Interviewer: What is the target, and where is its site?

Designer: It is an Mth938-like domain-containing protein from Marinicauda, and the site spans helices, strands and loops. All structures and binding effects here are computed, and would need experiments to confirm them.

Interviewer: The target sequence is: MARRERAPDAPLPIDAFGDGGFRIAGRRHEGSILLFAGEVHPWPRGDAAGPKDVAAADLSLFLDAADRPDVLVLGVGPAMRHPATELRKALREAGIGLEVADTPAACRLYNLIAGESRRVGAALMAV

The starting 76-residue minibinder is: QEEEEDEIEEIIEILFDNFVHYFSKVFDRKEKRLRKKSGGGDDEGVAPPRALESFKDRILLLLVRLRLAIWKYLRQ

In silico complex, binder last:
Amino acid sequence: MARRERAPDAPLPIDAFGDGGFRIAGRRHEGSILLFAGEVHPWPRGDAAGPKDVAAADLSLFLDAADRPDVLVLGVGPAMRHPATELRKALREAGIGLEVADTPAACRLYNLIAGESRRVGAALMAV
Amino acid sequence: QEEEEDEIEEIIEILFDNFVHYFSKVFDRKEKRLRKKSGGGDDEGVAPPRALESFKDRILLLLVRLRLAIWKYLRQ
Repeated sequence: MARRERAPDAPLPIDAFGDGGFRIAGRRHEGSILLFAGEVHPWPRGDAAGPKDVAAADLSLFLDAADRPDVLVLGVGPAMRHPATELRKALREAGIGLEVADTPAACRLYNLIAGESRRVGAALMAV
Repeated sequence: QEEEEDEIEEIIEILFDNFVHYFSKVFDRKEKRLRKKSGGGDDEGVAPPRALESFKDRILLLLVRLRLAIWKYLRQ
């Protein structure tokens, strides 16, 4: 039986961060994560890569989605660092607004935007 | 022309990213108290999706909205 894929309607809130992971909608997730369409996906490269090493392939969950997010929040770890210019351009070409912040600020921004935007995603490096 | 617009947009993106970072640094000590280690994180009403409870959250959201508006203007 082919299961039709349905995107959940509501973004999951980020309850906490730290100690190498996140608490999302009441569940603990270890390591770096991707948040989109009400789901949490592991992001192992986020644990090993710096912000400049984030490539478009890391964000294929968002870039290849049928309904791409309007805004992607990128949490770049414990301190502010900027992603590569090429990544900014790729997201812009896809119509995705990028918000870059260190991970603590990114978590707060994601929750704020999710409260007002209907399509928001996050790529969060664990702290 | 298009290169000029791209440069302006990149400058604006970097400025907003840096400003959010600066705000988060000032904000960061209070966020640590909100994280749960001993009853923190729960200042019982930390509910950004429900309401903007702090002046800083309101400013951050305003900046996000402003950036999105600028982006829409420059694209169309």

What does Leu61Tyr + Trp71Gln do in the binder's second helix?

Designer: It scores below the start, which remains the baseline, our best design so far. Neither can be placed reliably on the target, so contacts offer no explanation.

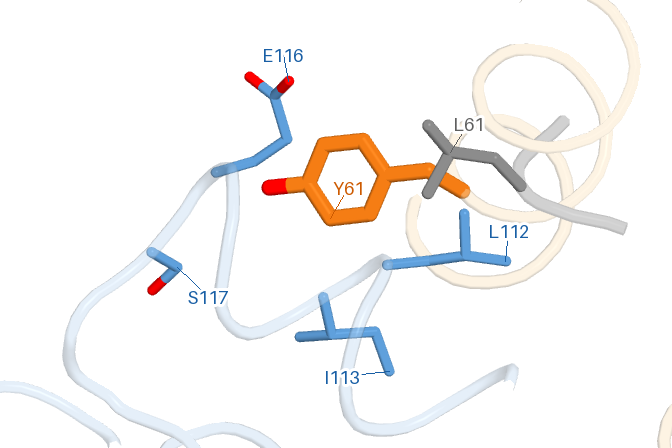
Leu61Tyr near target Leu112, Ile113 and Glu116, with the old side chain gray, the new one orange and target residues blue. Throughout, dashed lines are the polar contacts of just the one model drawn; the discussion ignores those that don't recur across predictions.

Interviewer: And Asp17Glu + Trp71Phe?

Designer: That candidate is predicted to bind more tightly and becomes the baseline. A defined pose appears: Glu17, in the first helix, forms a salt bridge with target Arg88, hydrogen-bonds to His82 and rests against Val100. Phe71 makes no consistent contact, so glutamate's longer reach may be what helps, though the replacements aren't separated.

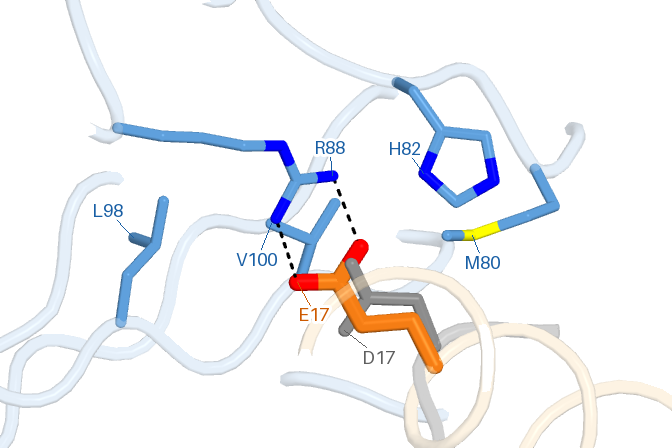
Asp17Glu with target Met80, His82, Arg88 and Val100.

Interviewer: What about Leu68Trp, in the second helix?

Designer: It scores above the baseline and is kept. Tryptophan retains leucine's packing against target Val71 and Arg118, reaches Ile113 and hydrogen-bonds to Glu99. Its broad ring probably covers this mixed surface better.

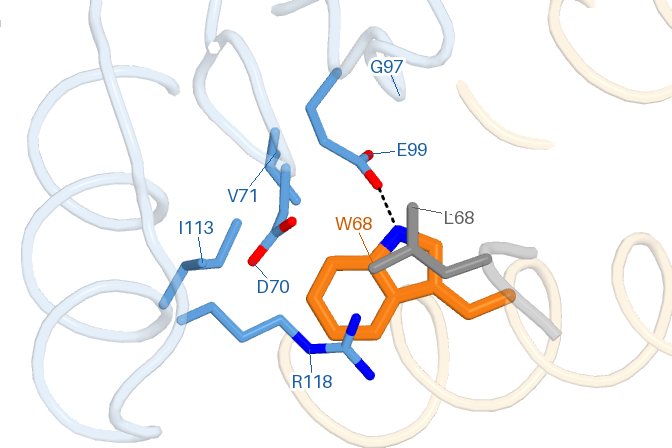
Leu68Trp with target Val71, Glu99, Ile113 and Arg118.

Interviewer: How does Glu10Lys + Glu13Lys + Glu17Gln fare?

Designer: It is predicted to bind far more weakly and is dropped. These first-helix glutamates all paired with target Arg88, and Glu13 also with Arg92. Now no reliable pose remains, plausibly because the attraction is gone and the lysines repel those arginines.

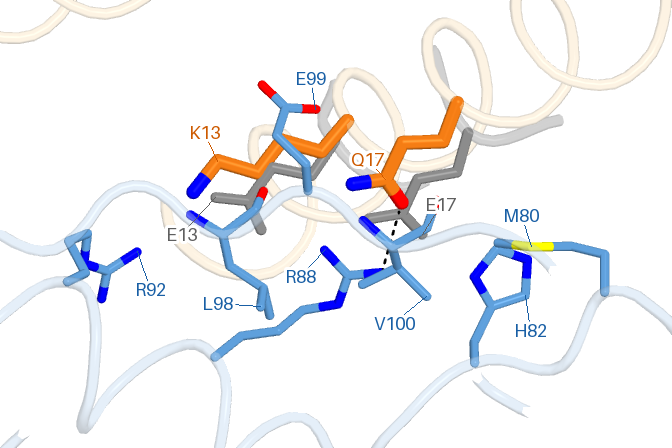
Glu17Gln and Glu13Lys with target His82, Arg88 and Arg92.

Interviewer: Ser24Gln + Val64Ala?

Designer: The calculation disfavors it, so the baseline stands. Unlike serine, Gln24 meets target Met80, Ala101 and the Val100 backbone, while Ala64 stays against Glu99. But the pose shifts, and binder Asp6 and Glu10 lose target Arg92 and Thr85 respectively, which may outweigh the gains.

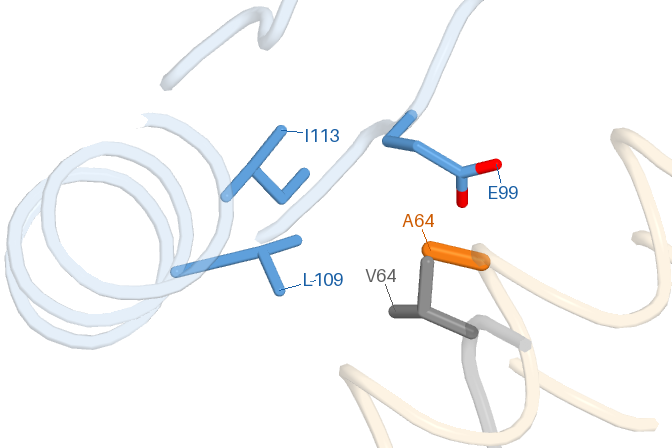
Val64Ala with target Glu99, Leu109 and Ile113.

Interviewer: What happens with Lys56Leu + Arg67Gln?

Designer: This second-helix pair is predicted to boost binding and carries forward. Leu56 removes a positive charge beside target Arg108. That relief may outweigh losing binder Arg67's salt bridge to target Glu99 and hydrogen bond to the Leu98 backbone, residues the glutamine only grazes.

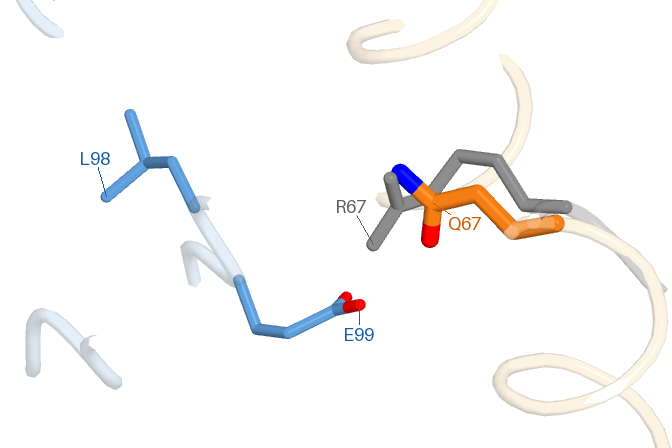
Arg67Gln with target Leu98 and Glu99.

Interviewer: And Glu9Ile + Ile14Tyr, in the first helix?

Designer: It scores far below the baseline and is discarded. Ile9 still touches target Arg92 but loses the salt bridge, while Tyr14 keeps target His82 and adds Arg88. Lost charge pairing or crowding around Arg88 could be responsible.

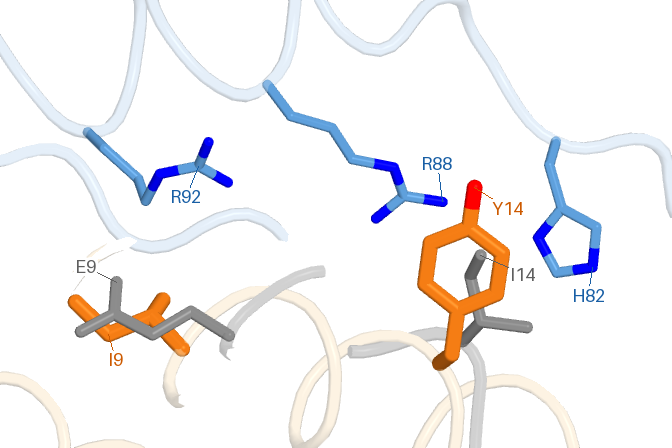
Ile14Tyr and Glu9Ile with target His82, Arg88 and Arg92.

Interviewer: How about Val64Ala + Gln67His + Lys72Val?

Designer: The calculation favors it, making it the baseline. His67 hydrogen-bonds to target Glu99, position 64 trades Glu99 for Ile113, and position 72 stays out of steady contact. Binder Trp68 gives up both those partners and gains target Asp70. The helix may sit better, but no single replacement can take credit.

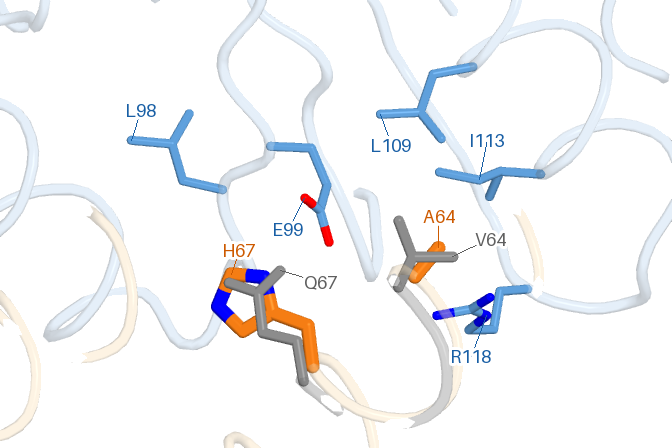
Val64Ala and Gln67His with target Glu99 and Ile113.

Interviewer: His21Asp + Ser24Gln + Arg29Lys?

Designer: These first-helix replacements are predicted to strengthen binding and are adopted. Gln24 settles against target Ala105, which serine only brushed. Asp21 keeps the contact with target Met80 but approaches the like-charged Asp102, and position 29 has no steady partner. The added packing may explain the gain.

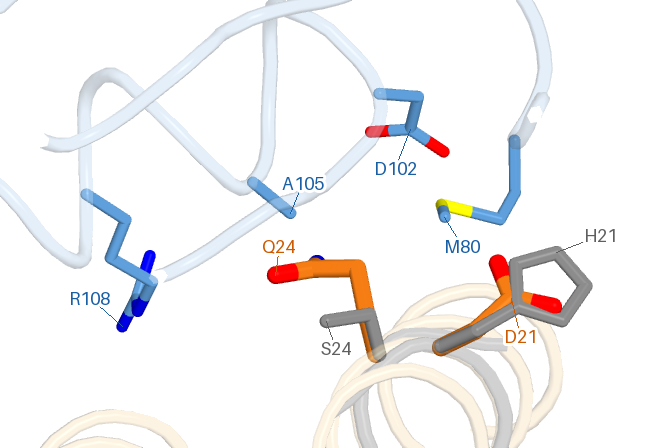
His21Asp and Ser24Gln with target Met80, Asp102 and Ala105.

Interviewer: What comes of Trp68Phe + Phe71Tyr + Arg75Lys?

Designer: It is predicted to weaken binding and is set aside. Phe68 loses target Asp70, and Lys75 loses a faint touch on Gly95. Binder Phe71 by now lies against target Arg92 and Gly95 through Gly97, which tyrosine merely skims. Together, these conservative replacements seem to loosen the packing.

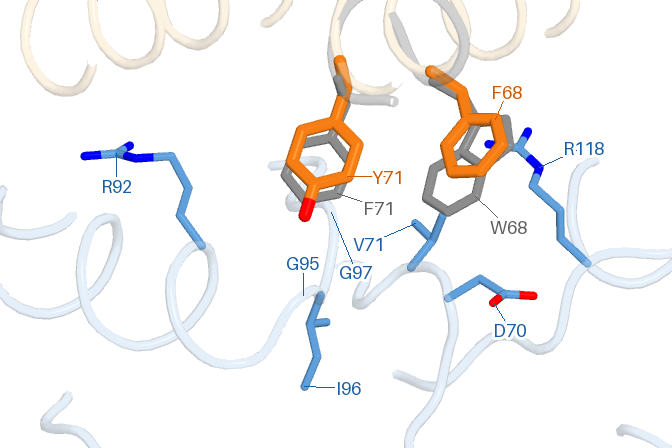
Phe71Tyr and Trp68Phe with target Asp70, Val71, Arg92 and Gly95.

Interviewer: And Glu5Arg + Glu9Ile + Gly45Ala?

Designer: It scores about level with the baseline, which stays. Binder position 5 and loop position 45 have no steady partners. Ile9 again loses the salt bridge to target Arg92, hinting that Tyr14 was the larger problem earlier, although the background differs.

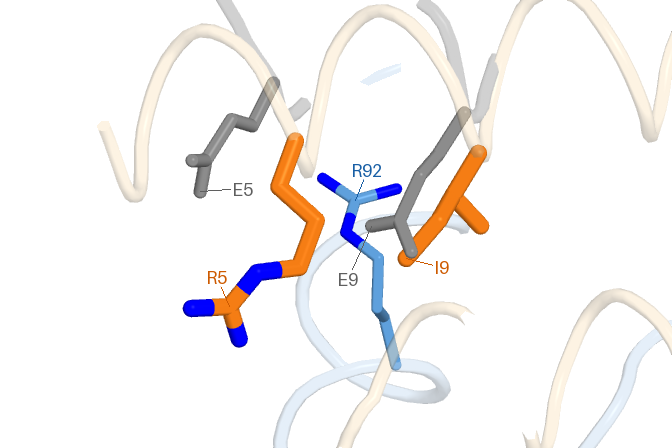
Glu9Ile and Glu5Arg with target Arg92.

Interviewer: What does Ala64Asn do?

Designer: It is predicted to diminish binding sharply and is rejected. Alanine sat against target Ile113, whereas asparagine leaves no dependable pose. Burying a polar amide against that hydrophobic side chain is probably costly.

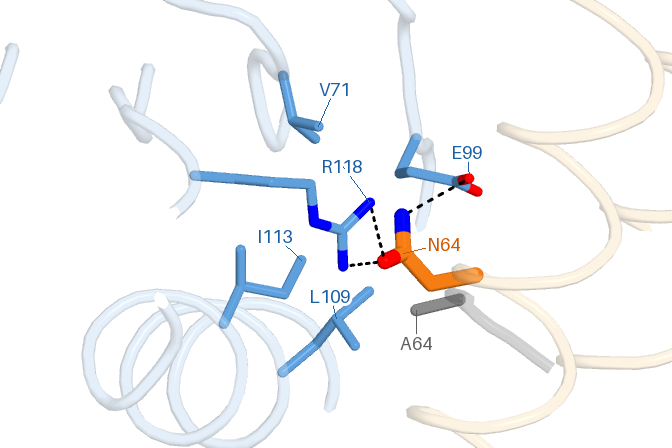
Ala64Asn with target Glu99, Leu109 and Ile113.

Interviewer: Glu2Lys + Tyr22Lys?

Designer: Predicted binding is essentially unchanged, and the baseline holds. Lys2 removes a like charge near target Glu93, but neither lysine finds a partner. Salt bridges to target Lys89 and Arg92 lapse elsewhere, perhaps cancelling any benefit.

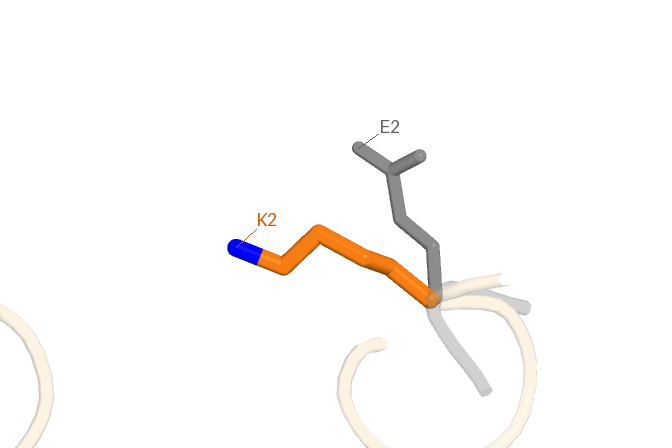
Glu2Lys, with no target residue close enough to draw.

Interviewer: How does Glu9Asp + Glu53Gln + Phe71Tyr compare?

Designer: It scores below the baseline and isn't kept. Asp9 preserves the salt bridge to target Arg92, Gln53 exchanges one with Arg108 for a hydrogen bond, and Tyr71 loses phenylalanine's packing. Tyrosine's hydroxyl may suit that patch poorly, but it is never tested alone.

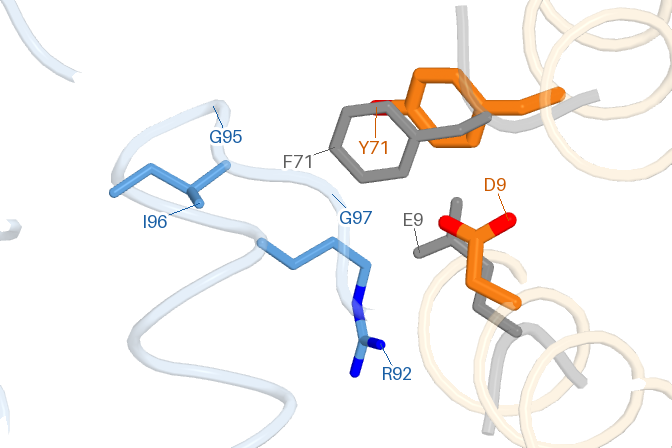
Phe71Tyr and Glu9Asp with target Arg92, Gly95, Ile96 and Gly97.

Interviewer: And Leu61Tyr by itself?

Designer: The calculation disfavors it, so leucine stays. Tyrosine keeps the packing against target Leu112 and Glu116 and adds a hydrogen bond to Glu116. However, binder Arg65 now nears target Arg118, and binder Phe71 leaves Arg92, suggesting the bulkier ring disturbs the fit.

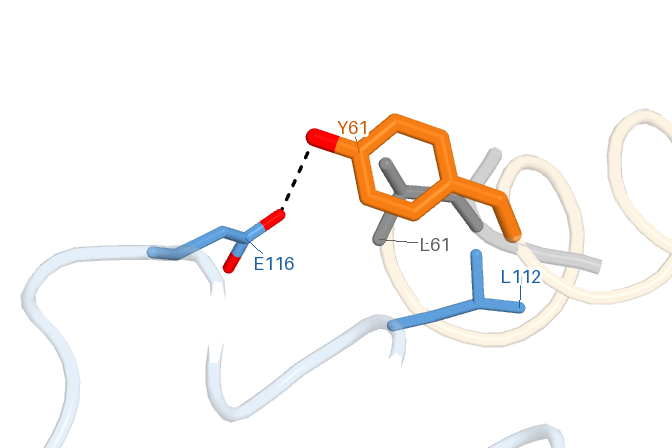
Leu61Tyr with target Leu112 and Glu116.

Interviewer: What about Asp6Ser + Asn18Leu + Ala64Leu?

Designer: This candidate scores about the same, leaving the baseline in place. Leu64 extends beyond target Ile113 to Glu99, Leu109 and Leu112. Ser6 swaps salt bridges with target Lys89 and Arg92 for a hydrogen bond to Arg92, and Leu18 loses a light touch on His82. Gains and losses may balance.

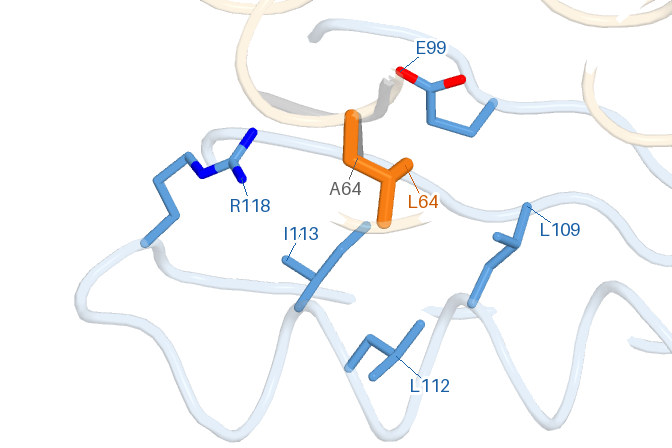
Ala64Leu with target Glu99, Leu109, Leu112 and Ile113.

Interviewer: And Val20Ile?

Designer: The calculation shows no clear preference, so valine remains. It rests against target Leu109, whereas isoleucine only brushes Glu99, Ala101 and Leu109. The extra carbon apparently adds no useful packing.

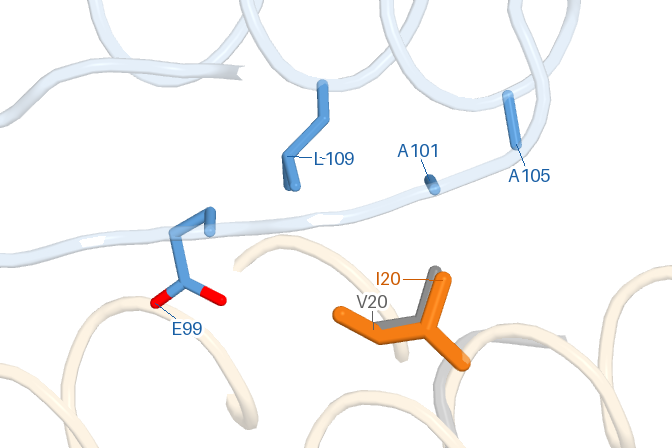
Val20Ile with target Glu99, Ala101 and Leu109.

Interviewer: Which design comes out best overall?

Designer: The one carrying Asp17Glu + His21Asp + Ser24Gln + Arg29Lys + Lys56Leu + Val64Ala + Arg67His + Leu68Trp + Trp71Phe + Lys72Val. It scores far above the start, with a confidently predicted interface.

Its sequence is: QEEEEDEIEEIIEILFENFVDYFQKVFDKKEKRLRKKSGGGDDEGVAPPRALESFLDRILLLLARLHWAIFVYLRQ

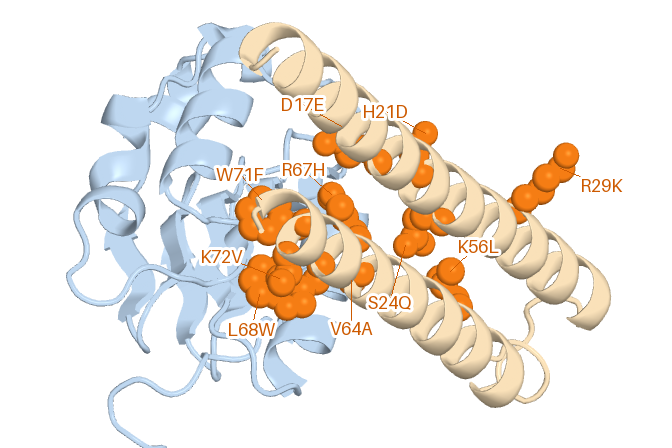
The final complex, with the target pale blue, the binder pale orange and side chains that differ from the start as orange spheres.

Interviewer: So what does this target want from a binder?

Designer: The predictions favor an acidic first helix, with Glu10, Glu13 and Glu17 facing target Arg88 and Arg92. The charges at binder positions 6 and 9 appear more negotiable.

On the second helix, they favor acidic residues at 53 and 57 and an uncharged 56 around target Arg108, leucines at 60 and 61 against target Leu112, and a nonpolar 64 against target Ile113. Binder His67 supplies a hydrogen bond to target Glu99, while Trp68 and Phe71 provide aromatic packing.

They disfavor asparagine at 64 and tyrosine at 61, along with combinations that strip the central glutamates, shrink the ring at 68, or put tyrosine at 14 or 71.